Minibinder design against a Myxococcota STAS/SEC14 domain-containing protein

The surface this binder covers is mostly one face of a helix in a STAS/SEC14 domain-containing protein from Myxococcota. Alanine, isoleucine and leucine form a hydrophobic patch there, with glutamines and arginines around it and a strand alongside.

Target sequence: MTAMSTPPFEPWLTLRVDGPVAVMTRTATPFERIEDVRRAYGTLTETLEALEAVPCLLTDLRPAPGRNDPAFEKVLAPLRRRIYAAFERRAVVVRTAIGRLQVQRHADADGIAMRVFLEPDEALDWLRGS

Starting binder sequence: SEEMSEEEKEELKRLREKIVRIFEKVLEAAKENGVSESILKLIRMFIEVAENATSVDELRELFDLFLDWYKENLGDILGGIDLDIDD

Structure prediction before any mutation:
Amino acid sequence: MTAMSTPPFEPWLTLRVDGPVAVMTRTATPFERIEDVRRAYGTLTETLEALEAVPCLLTDLRPAPGRNDPAFEKVLAPLRRRIYAAFERRAVVVRTAIGRLQVQRHADADGIAMRVFLEPDEALDWLRGS
Amino acid sequence: SEEMSEEEKEELKRLREKIVRIFEKVLEAAKENGVSESILKLIRMFIEVAENATSVDELRELFDLFLDWYKENLGDILGGIDLDIDD
């Protein structure tokens, strides 16, 4: 890593902005400590909340490790809700149809309007109104 | 690239038909019992995933998930539905 600085949420999360869409990726790098979860998602949340003219969020979970440790999920859940609240439209991309069902089930239970896709291009099209 | 044998295709077809039939029975029973639209939507998503599954392993994983969800959300309401897919 030889750039000016590495964002505090790497290597667990990456972020790019593609016009009206913030693209967040949960990488394959596992979290080992709760403090890393809090710091990574905390700083990512602040970064996302500061974006202007970016009404859409795409969350790419395809690289993500399997299940989160329950203790990590407890820290993550409120930050995830803040992230979602910062955007008008939300899409999630997953690897499997069963993963799609699980993410959609949890979103519906939490009352969060979002769509879940298997293909990133379909998610981007939907986010942009295509 | 590797294709499924005819035996595997027949097993997939039989399992899919049985699972979809079970999910459809649960959907109809849920409608008759006035469960929330959120529950009905999820049952319809289970059906969609079953109809598009590409392997027996995927169908069995889906069904295991359905059973756990069903027991937690509908089992006391909709008793009497046969959920056994193994013959």
């Amino acid at each position: 890593m030889t750039a000016m600085s590495t964002p505090p949420f790497e290597p667990w999360l990456t972020l790019r902005v593609d016009g009206p869409v913030a693209v967040m990726t949960r990488t394959a790098t596992p979290f080992e400590r709760i403090e890393d979860v809090r710091r990574a998602y905390g700083t990512l949340t602040e970064t996302l909340e500061a974006l202007e003219a970016v009404p859409c969020l795409l969350t790419d979970l395809r690289p993500a490790p399997g299940r989160n440790d329950p203790a990590f999920e407890k820290v993550l859940a409120p930050l995830r809700r803040r992230i979602y609240a910062a955007f008008e439209r939300r899409a999630v991309v997953v690897r499997t149809a069963i993963g799609r069902l699980q993410v959609q089930r949890h979103a519906d239970a939490d009352g969060i309007a979002m769509r879940v896709f298997l293909e990133p291009d379909e998610a981007l099209d939907w986010l942009r109104g295509s | 690239s590797e294709e499924m044998s005819e035996e595997e295709k027949e097993e997939l077809k039989r399992l899919r038909e049985k699972i979809v039939r079970i999910f459809e029975k649960v959907l109809e029973a849920a409608k008759e019992n006035g469960v929330s639209e959120s529950i009905l939507k999820l049952i319809r998503m289970f059906i969609e995933v079953a109809e598009n599954a590409t392997s027996v392993d995927e169908l069995r994983e889906l069904f295991d998930l359905f059973l756990d969800w069903y027991k937690e959300n509908l089992g006391d309401i909709l008793g009497g539905i046969d959920l056994d897919i193994d013959d």

The binder is 87 residues long, so every higher residue number here belongs to the target. From binder helix 2, Met45, Phe46 and Val49 gather around target Leu101, Leu42 lies against Arg105, and Glu48 forms a salt bridge with Arg100. From helix 3, Glu61 and Leu62 meet target Ile98, Leu65 meets Gln102, and Trp69 rests on Arg105. All structures and outcomes are computed rather than measured, so read every effect on binding as a prediction. Each mutant is built from, and compared with, the best design so far, which I call the baseline.

1. E58S shortens a glutamate in binder helix 3 that only grazes target Ile98. The mutant is predicted to bind worse, and the baseline stands. No reliable pose emerges, and so marginal a contact does little to explain the loss.

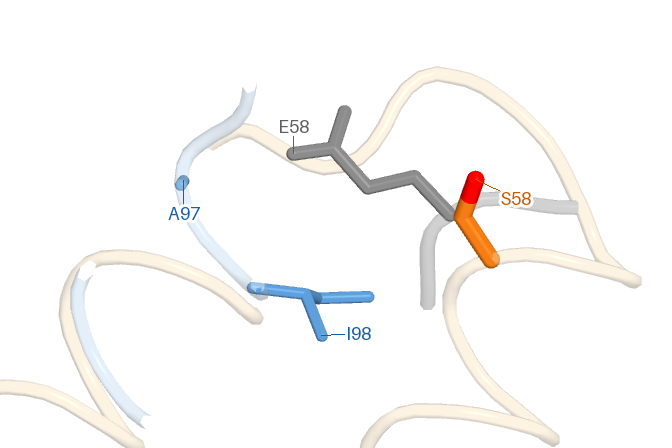
Binder change E58S near target Ala97 and Ile98, with the old side chain gray, the new one orange and target residues blue. Only one of the repeated predictions is pictured each time, with dashes for its possible hydrogen bonds; the text counts only contacts that most of the models share.

2. M45T puts a short, branched side chain in place of the methionine lying across target Leu101 and Gln104. The calculation strongly disfavors it and cannot place the binder with confidence. Threonine probably lacks the reach to cover both residues, and it is also a poorer helix former.

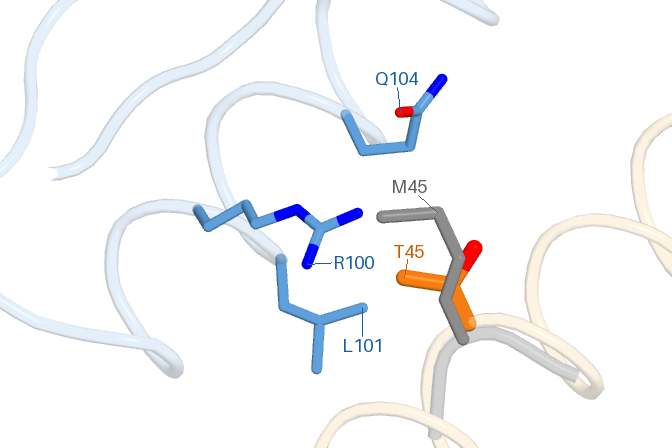
Binder change M45T with target Arg100, Leu101 and Gln104.

3. E58W installs a large aromatic group where the binder's glutamate brushes target Ile98. Predicted binding is much weaker, with no dependable pose. Since both a smaller and a larger side chain lose ground, I suspect the glutamate itself matters, perhaps through its charge.

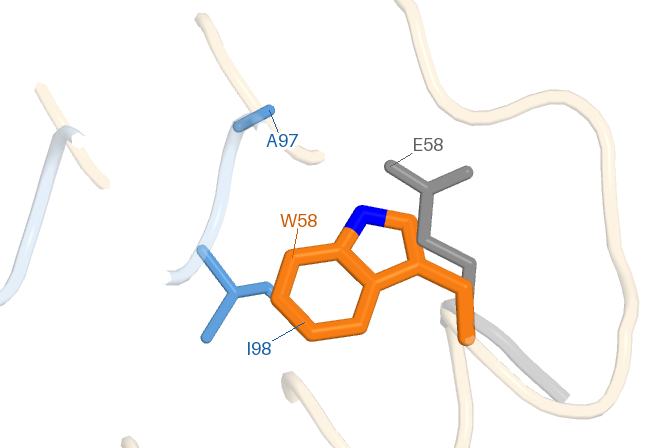
Binder change E58W, laid onto the earlier design's pose, with target Ala97 and Ile98.

4. K41Y replaces a helix 2 lysine that just reaches target Gln104. This mutant is predicted to bind more tightly and becomes the baseline. Tyr41 lies against target Gln104 and Arg115, extending the interface onto the strand, and binder Leu65 gains contact with Leu101. The ring likely offers those long polar side chains a flat surface while removing a positive charge from an arginine-rich neighborhood.

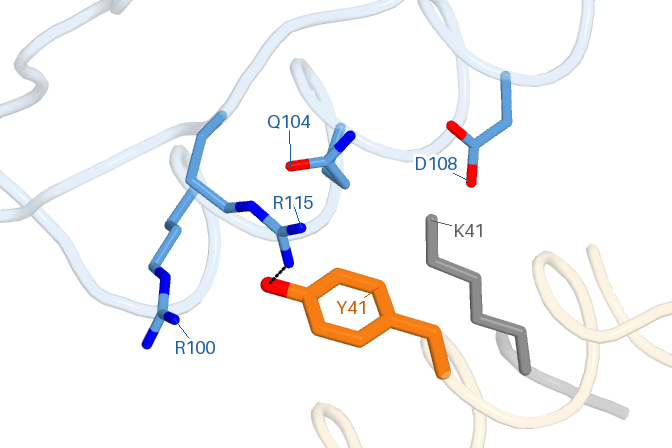
Binder change K41Y with target Arg100, Gln104, Asp108 and Arg115.

5. Y41F+F46L+E48V+L65T alters both contact helices. In the baseline, Tyr41 touches target Gln104 and Arg115, Phe46 touches Leu101, Glu48 pairs with Arg100, and Leu65 spans Leu101, Gln102 and Arg105. The combination is predicted to be very harmful. It leaves no trustworthy pose to inspect, and although the lost charge and reduced hydrophobic bulk are plausible causes, no single change can be blamed.

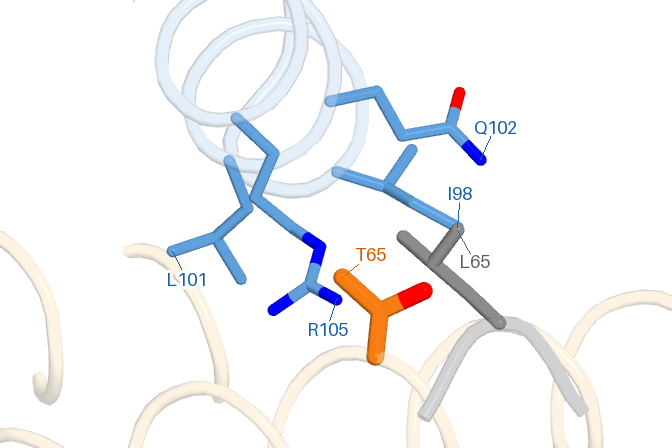
Binder change L65T with target Ile98, Leu101, Gln102 and Arg105.

6. L65F enlarges the leucine that sits against target Leu101, Gln102 and Arg105. The calculation disfavors it, so the baseline is unchanged. Phe65 keeps the same partners, and binder Ser38 picks up target Asp108. Those contacts do not account for the loss, though the ring may fit awkwardly among its present neighbors.

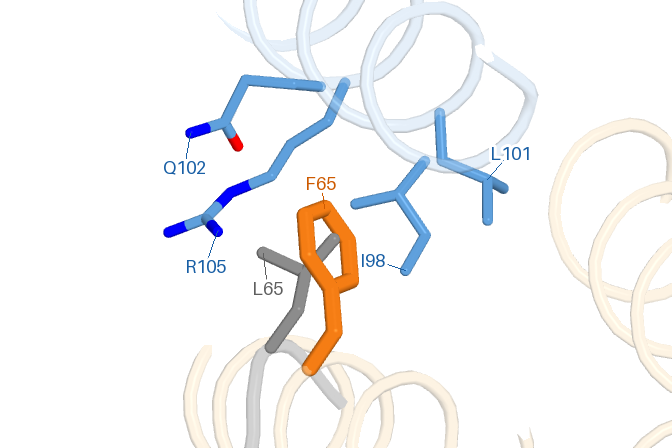
Binder change L65F with target Ile98, Leu101, Gln102 and Arg105.

7. L42F+E48L+E58R+E61I replaces a leucine that contacts target Gln104, Arg105 and Asp108, along with three glutamates. Of these, Glu48 pairs with Arg100, Glu58 skims Ala97 and Ile98, and Glu61 leans on Ile98. The mutant is predicted to bind far more weakly, and its placement is uncertain. Removing three negative charges and adding a positive one probably suits this basic surface badly, but the individual effects cannot be separated.

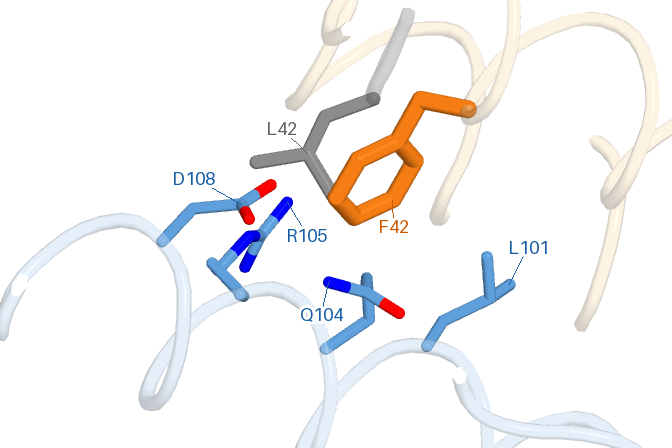
Binder change L42F with target Leu101, Gln104, Arg105 and Asp108.

8. L62F swaps the helix 3 leucine on target Ile98 for an aromatic residue. On this baseline, the change is strongly disfavored by the calculation. No convincing pose results, so I can only infer that the surrounding side chains, as they stand, do not accommodate the ring.

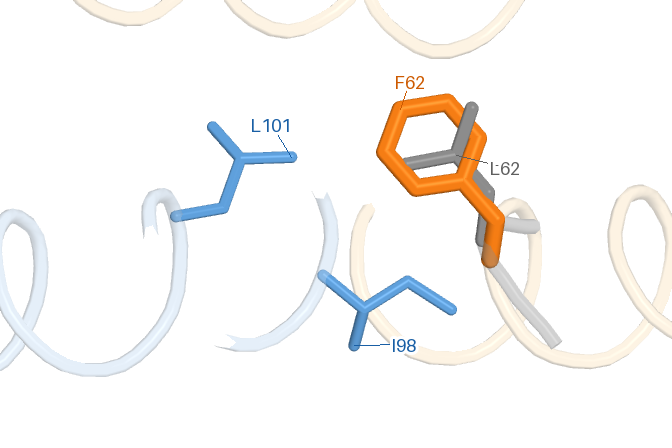
Binder change L62F with target Ile98 and Leu101.

9. E48T removes the carboxylate that pairs with target Arg100. The mutant is predicted to bind much worse and has no well-defined pose. Threonine is short and neutral, and because this change comes alone, it suggests that the salt bridge is an important anchor.

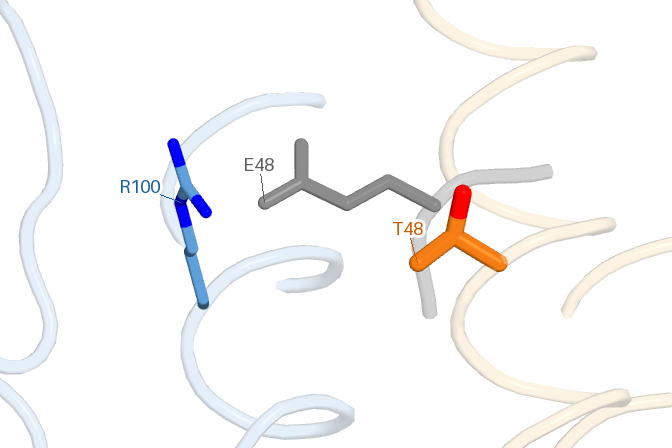
Binder change E48T with target Arg100.

10. E58G takes away the side chain that lightly touches target Ala97 and Ile98. It is predicted to be very harmful, and the binder's position is unresolved. The contacts again explain little. Glutamate may stabilize the start of helix 3 or complement the target's positive charge, jobs that serine, tryptophan and glycine would all do less well.

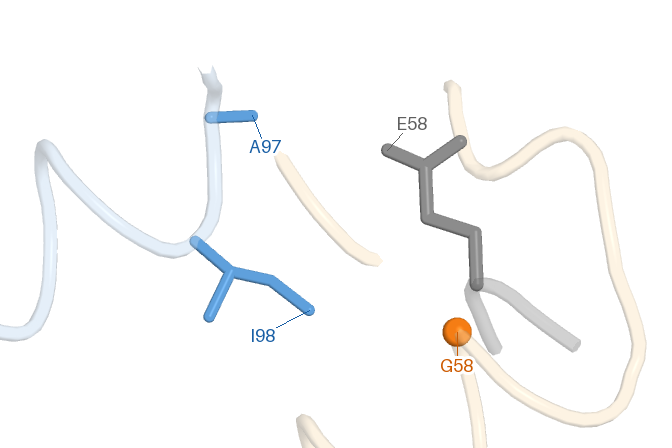
Binder change E58G with target Ala97 and Ile98.

11. K9E+L42M+L65F+I77M mixes interface and outlying positions. Leu42 contacts target Gln104, Arg105 and Asp108, and Leu65 contacts Leu101, Gln102 and Arg105, while Lys9 and Ile77 have no consistent target partner. The calculation favors the set, and all four changes enter the baseline. Met42 trades Asp108 for Leu101, Phe65 keeps the leucine's partners, and Glu9 and Met77 still make no steady contact. Since L65F alone is disfavored, its company matters. A flexible methionine might ease the ring's fit, or Glu9 might help through overall charge, but neither effect is isolated.

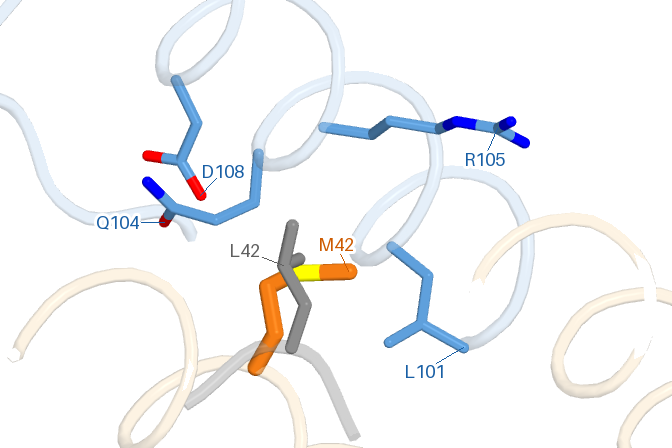
Binder change L42M with target Leu101, Gln104, Arg105 and Asp108.

12. Y41K restores the original lysine where tyrosine rests on target Gln104 and Arg115. The reversion is predicted to bind more weakly, so Tyr41 stays. Lys41 makes only glancing contact with target Gln104 and Met114, which supports the idea that the ring's broad packing is useful in this background too.

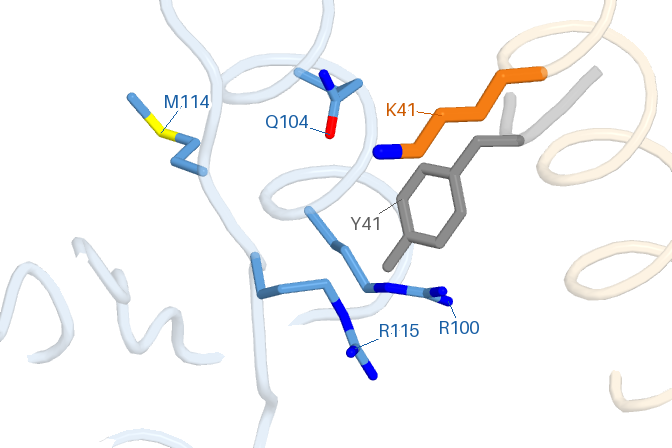
Binder change Y41K with target Arg100, Gln104, Met114 and Arg115.

13. M45F puts a rigid ring in place of the methionine that now touches target Arg100, Leu101 and Gln104. Predicted binding is far worse, without a credible pose. With threonine and phenylalanine both disfavored, this site seems to need methionine's slender, adaptable shape as well as its hydrophobicity.

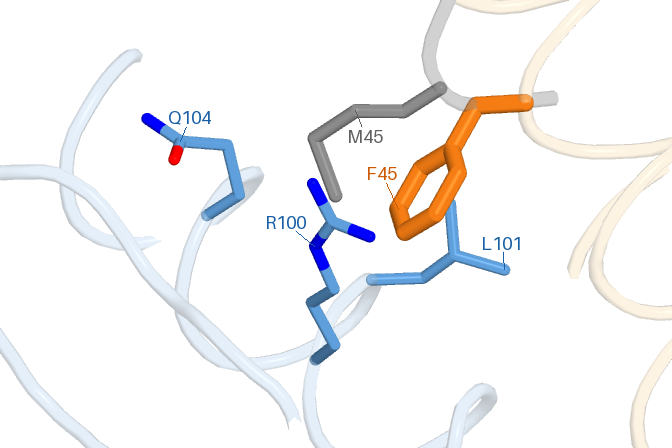
Binder change M45F with target Arg100, Leu101 and Gln104.

14. Y70F removes the hydroxyl from a helix 3 tyrosine that has no persistent target contact. The change is predicted to be harmless but brings no clear gain, and the baseline keeps Tyr70. Phe70 likewise stays off the interface. A hydrogen bond appears between binder Tyr41 and target Arg100 without shifting the outcome.

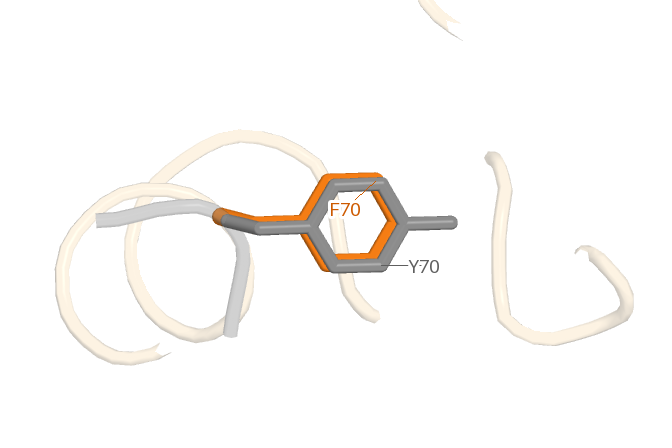
Binder change Y70F, with no target residue close enough to be drawn.

15. L62F again replaces the leucine on target Ile98, now in a binder carrying Glu9, Met42, Phe65 and Met77. Here it is predicted to be helpful, and it joins the baseline. Phe62 covers target Ala97, Ile98 and Leu101, binder Phe65 gains Ile98, and Val49 gives up Leu101. Binder Tyr41 hydrogen-bonds to Arg100, while Glu48 comes near the like charge of target Glu122. The contrast with mutant 8 points to the changes from mutant 11. My guess is that Phe65, one helical turn away, helps seat the new ring on the hydrophobic patch.

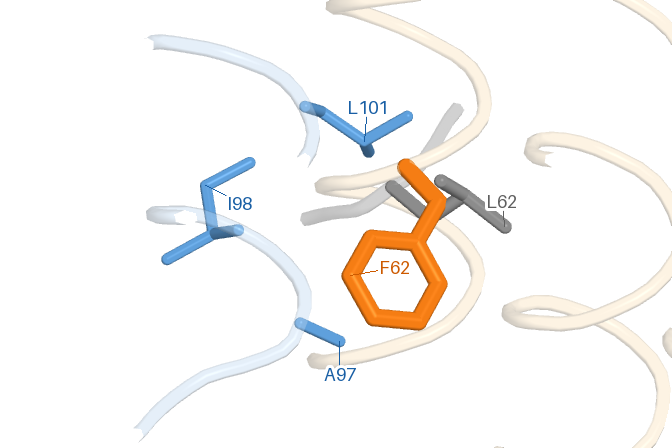
Binder change L62F with target Ala97, Ile98 and Leu101.

16. E48K reverses the charge of a residue that pairs with target Arg100 but also sits close to target Glu122. The calculation heavily disfavors it and yields no secure pose. Taken with E48T, this suggests that the attraction to Arg100 outweighs any repulsion from Glu122.

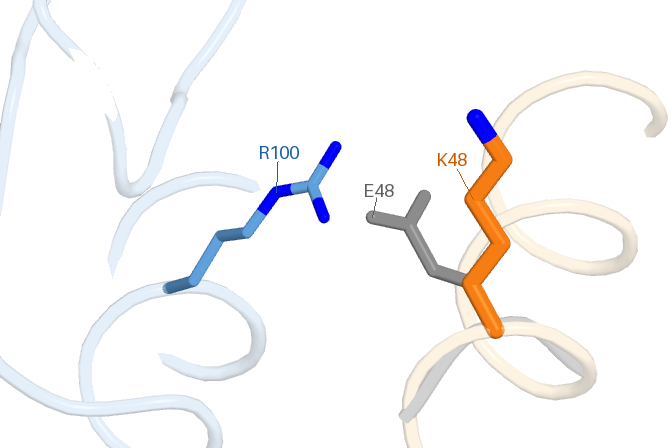
Binder change E48K, laid onto the earlier design's pose, with target Arg100.

17. E9K+Y41R+I43L+F65L changes Glu9 and Ile43, neither in steady contact with the target, and two interface rings. Tyr41 hydrogen-bonds to target Arg100 and lies on Gln104 and Arg115, while Phe65 spans Ile98, Leu101, Gln102 and Arg105. The mutant is predicted to bind worse and is set aside. Arg41 forms a salt bridge with target Asp108, but loses the hydrogen bond and sits against the like-charged Arg115. Leu65 keeps the ring's partners, binder Val49 regains Leu101, and Glu48 is no longer close to Glu122, while binder Asp68 loses its salt bridge to Arg105. Added positive charge may be the cost, though the changes are not tested separately.

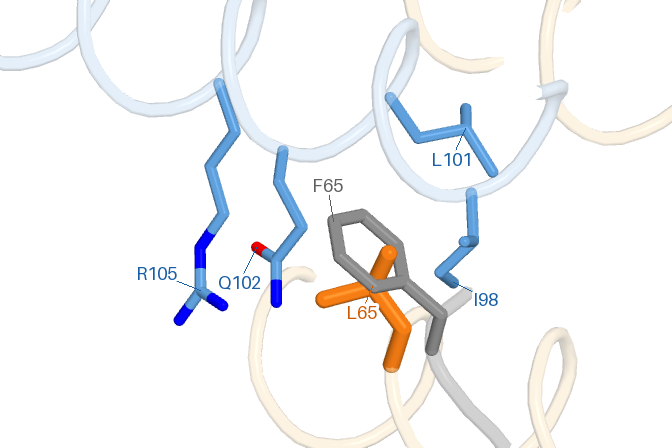
Binder change F65L with target Ile98, Leu101, Gln102 and Arg105.

The best design overall is mutant 15, which carries K9E+K41Y+L42M+L62F+L65F+I77M. It is predicted to bind far better than the starting binder, and its interface is modeled with confidence.

Final binder sequence: SEEMSEEEEEELKRLREKIVRIFEKVLEAAKENGVSESILYMIRMFIEVAENATSVDELREFFDFFLDWYKENLGDMLGGIDLDIDD

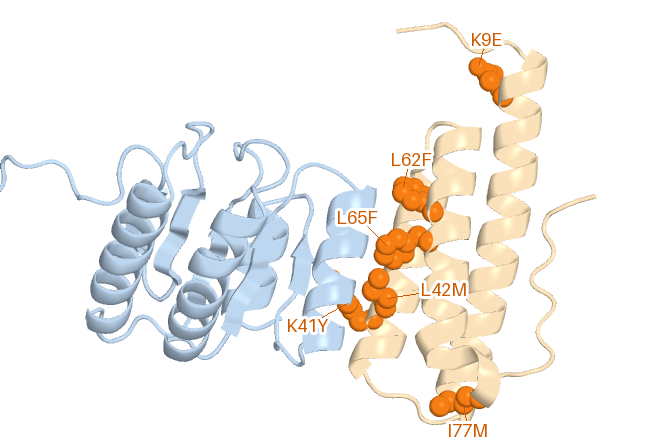
The whole final complex, with the target pale blue, the binder pale orange and the side chains that differ from the start as orange spheres.

Against this target, the predictions favor a hydrophobic cover over Ala97, Ile98 and Leu101. Binder Met42, Met45, Phe46 and Val49 supply it from helix 2, and Phe62 and Phe65 from helix 3. Position 45 prefers methionine to either a short branched residue or a ring. The phenylalanines at 62 and 65 depend on context, since each is disfavored when added alone to the earlier baseline.

Around that core, the predictions favor tyrosine at binder position 41, against target Gln104 and Arg115, and glutamate at 48, paired with Arg100. Binder Asp68, Trp69 and Glu72 surround target Arg105 in the final model, though none is varied here, and Glu58 is worth keeping despite its slight contact. The calculations argue against stripping the binder's acidic residues, placing positive charges at 41 or 48 beside the target's arginines, and enlarging a core side chain without regard to its neighbors.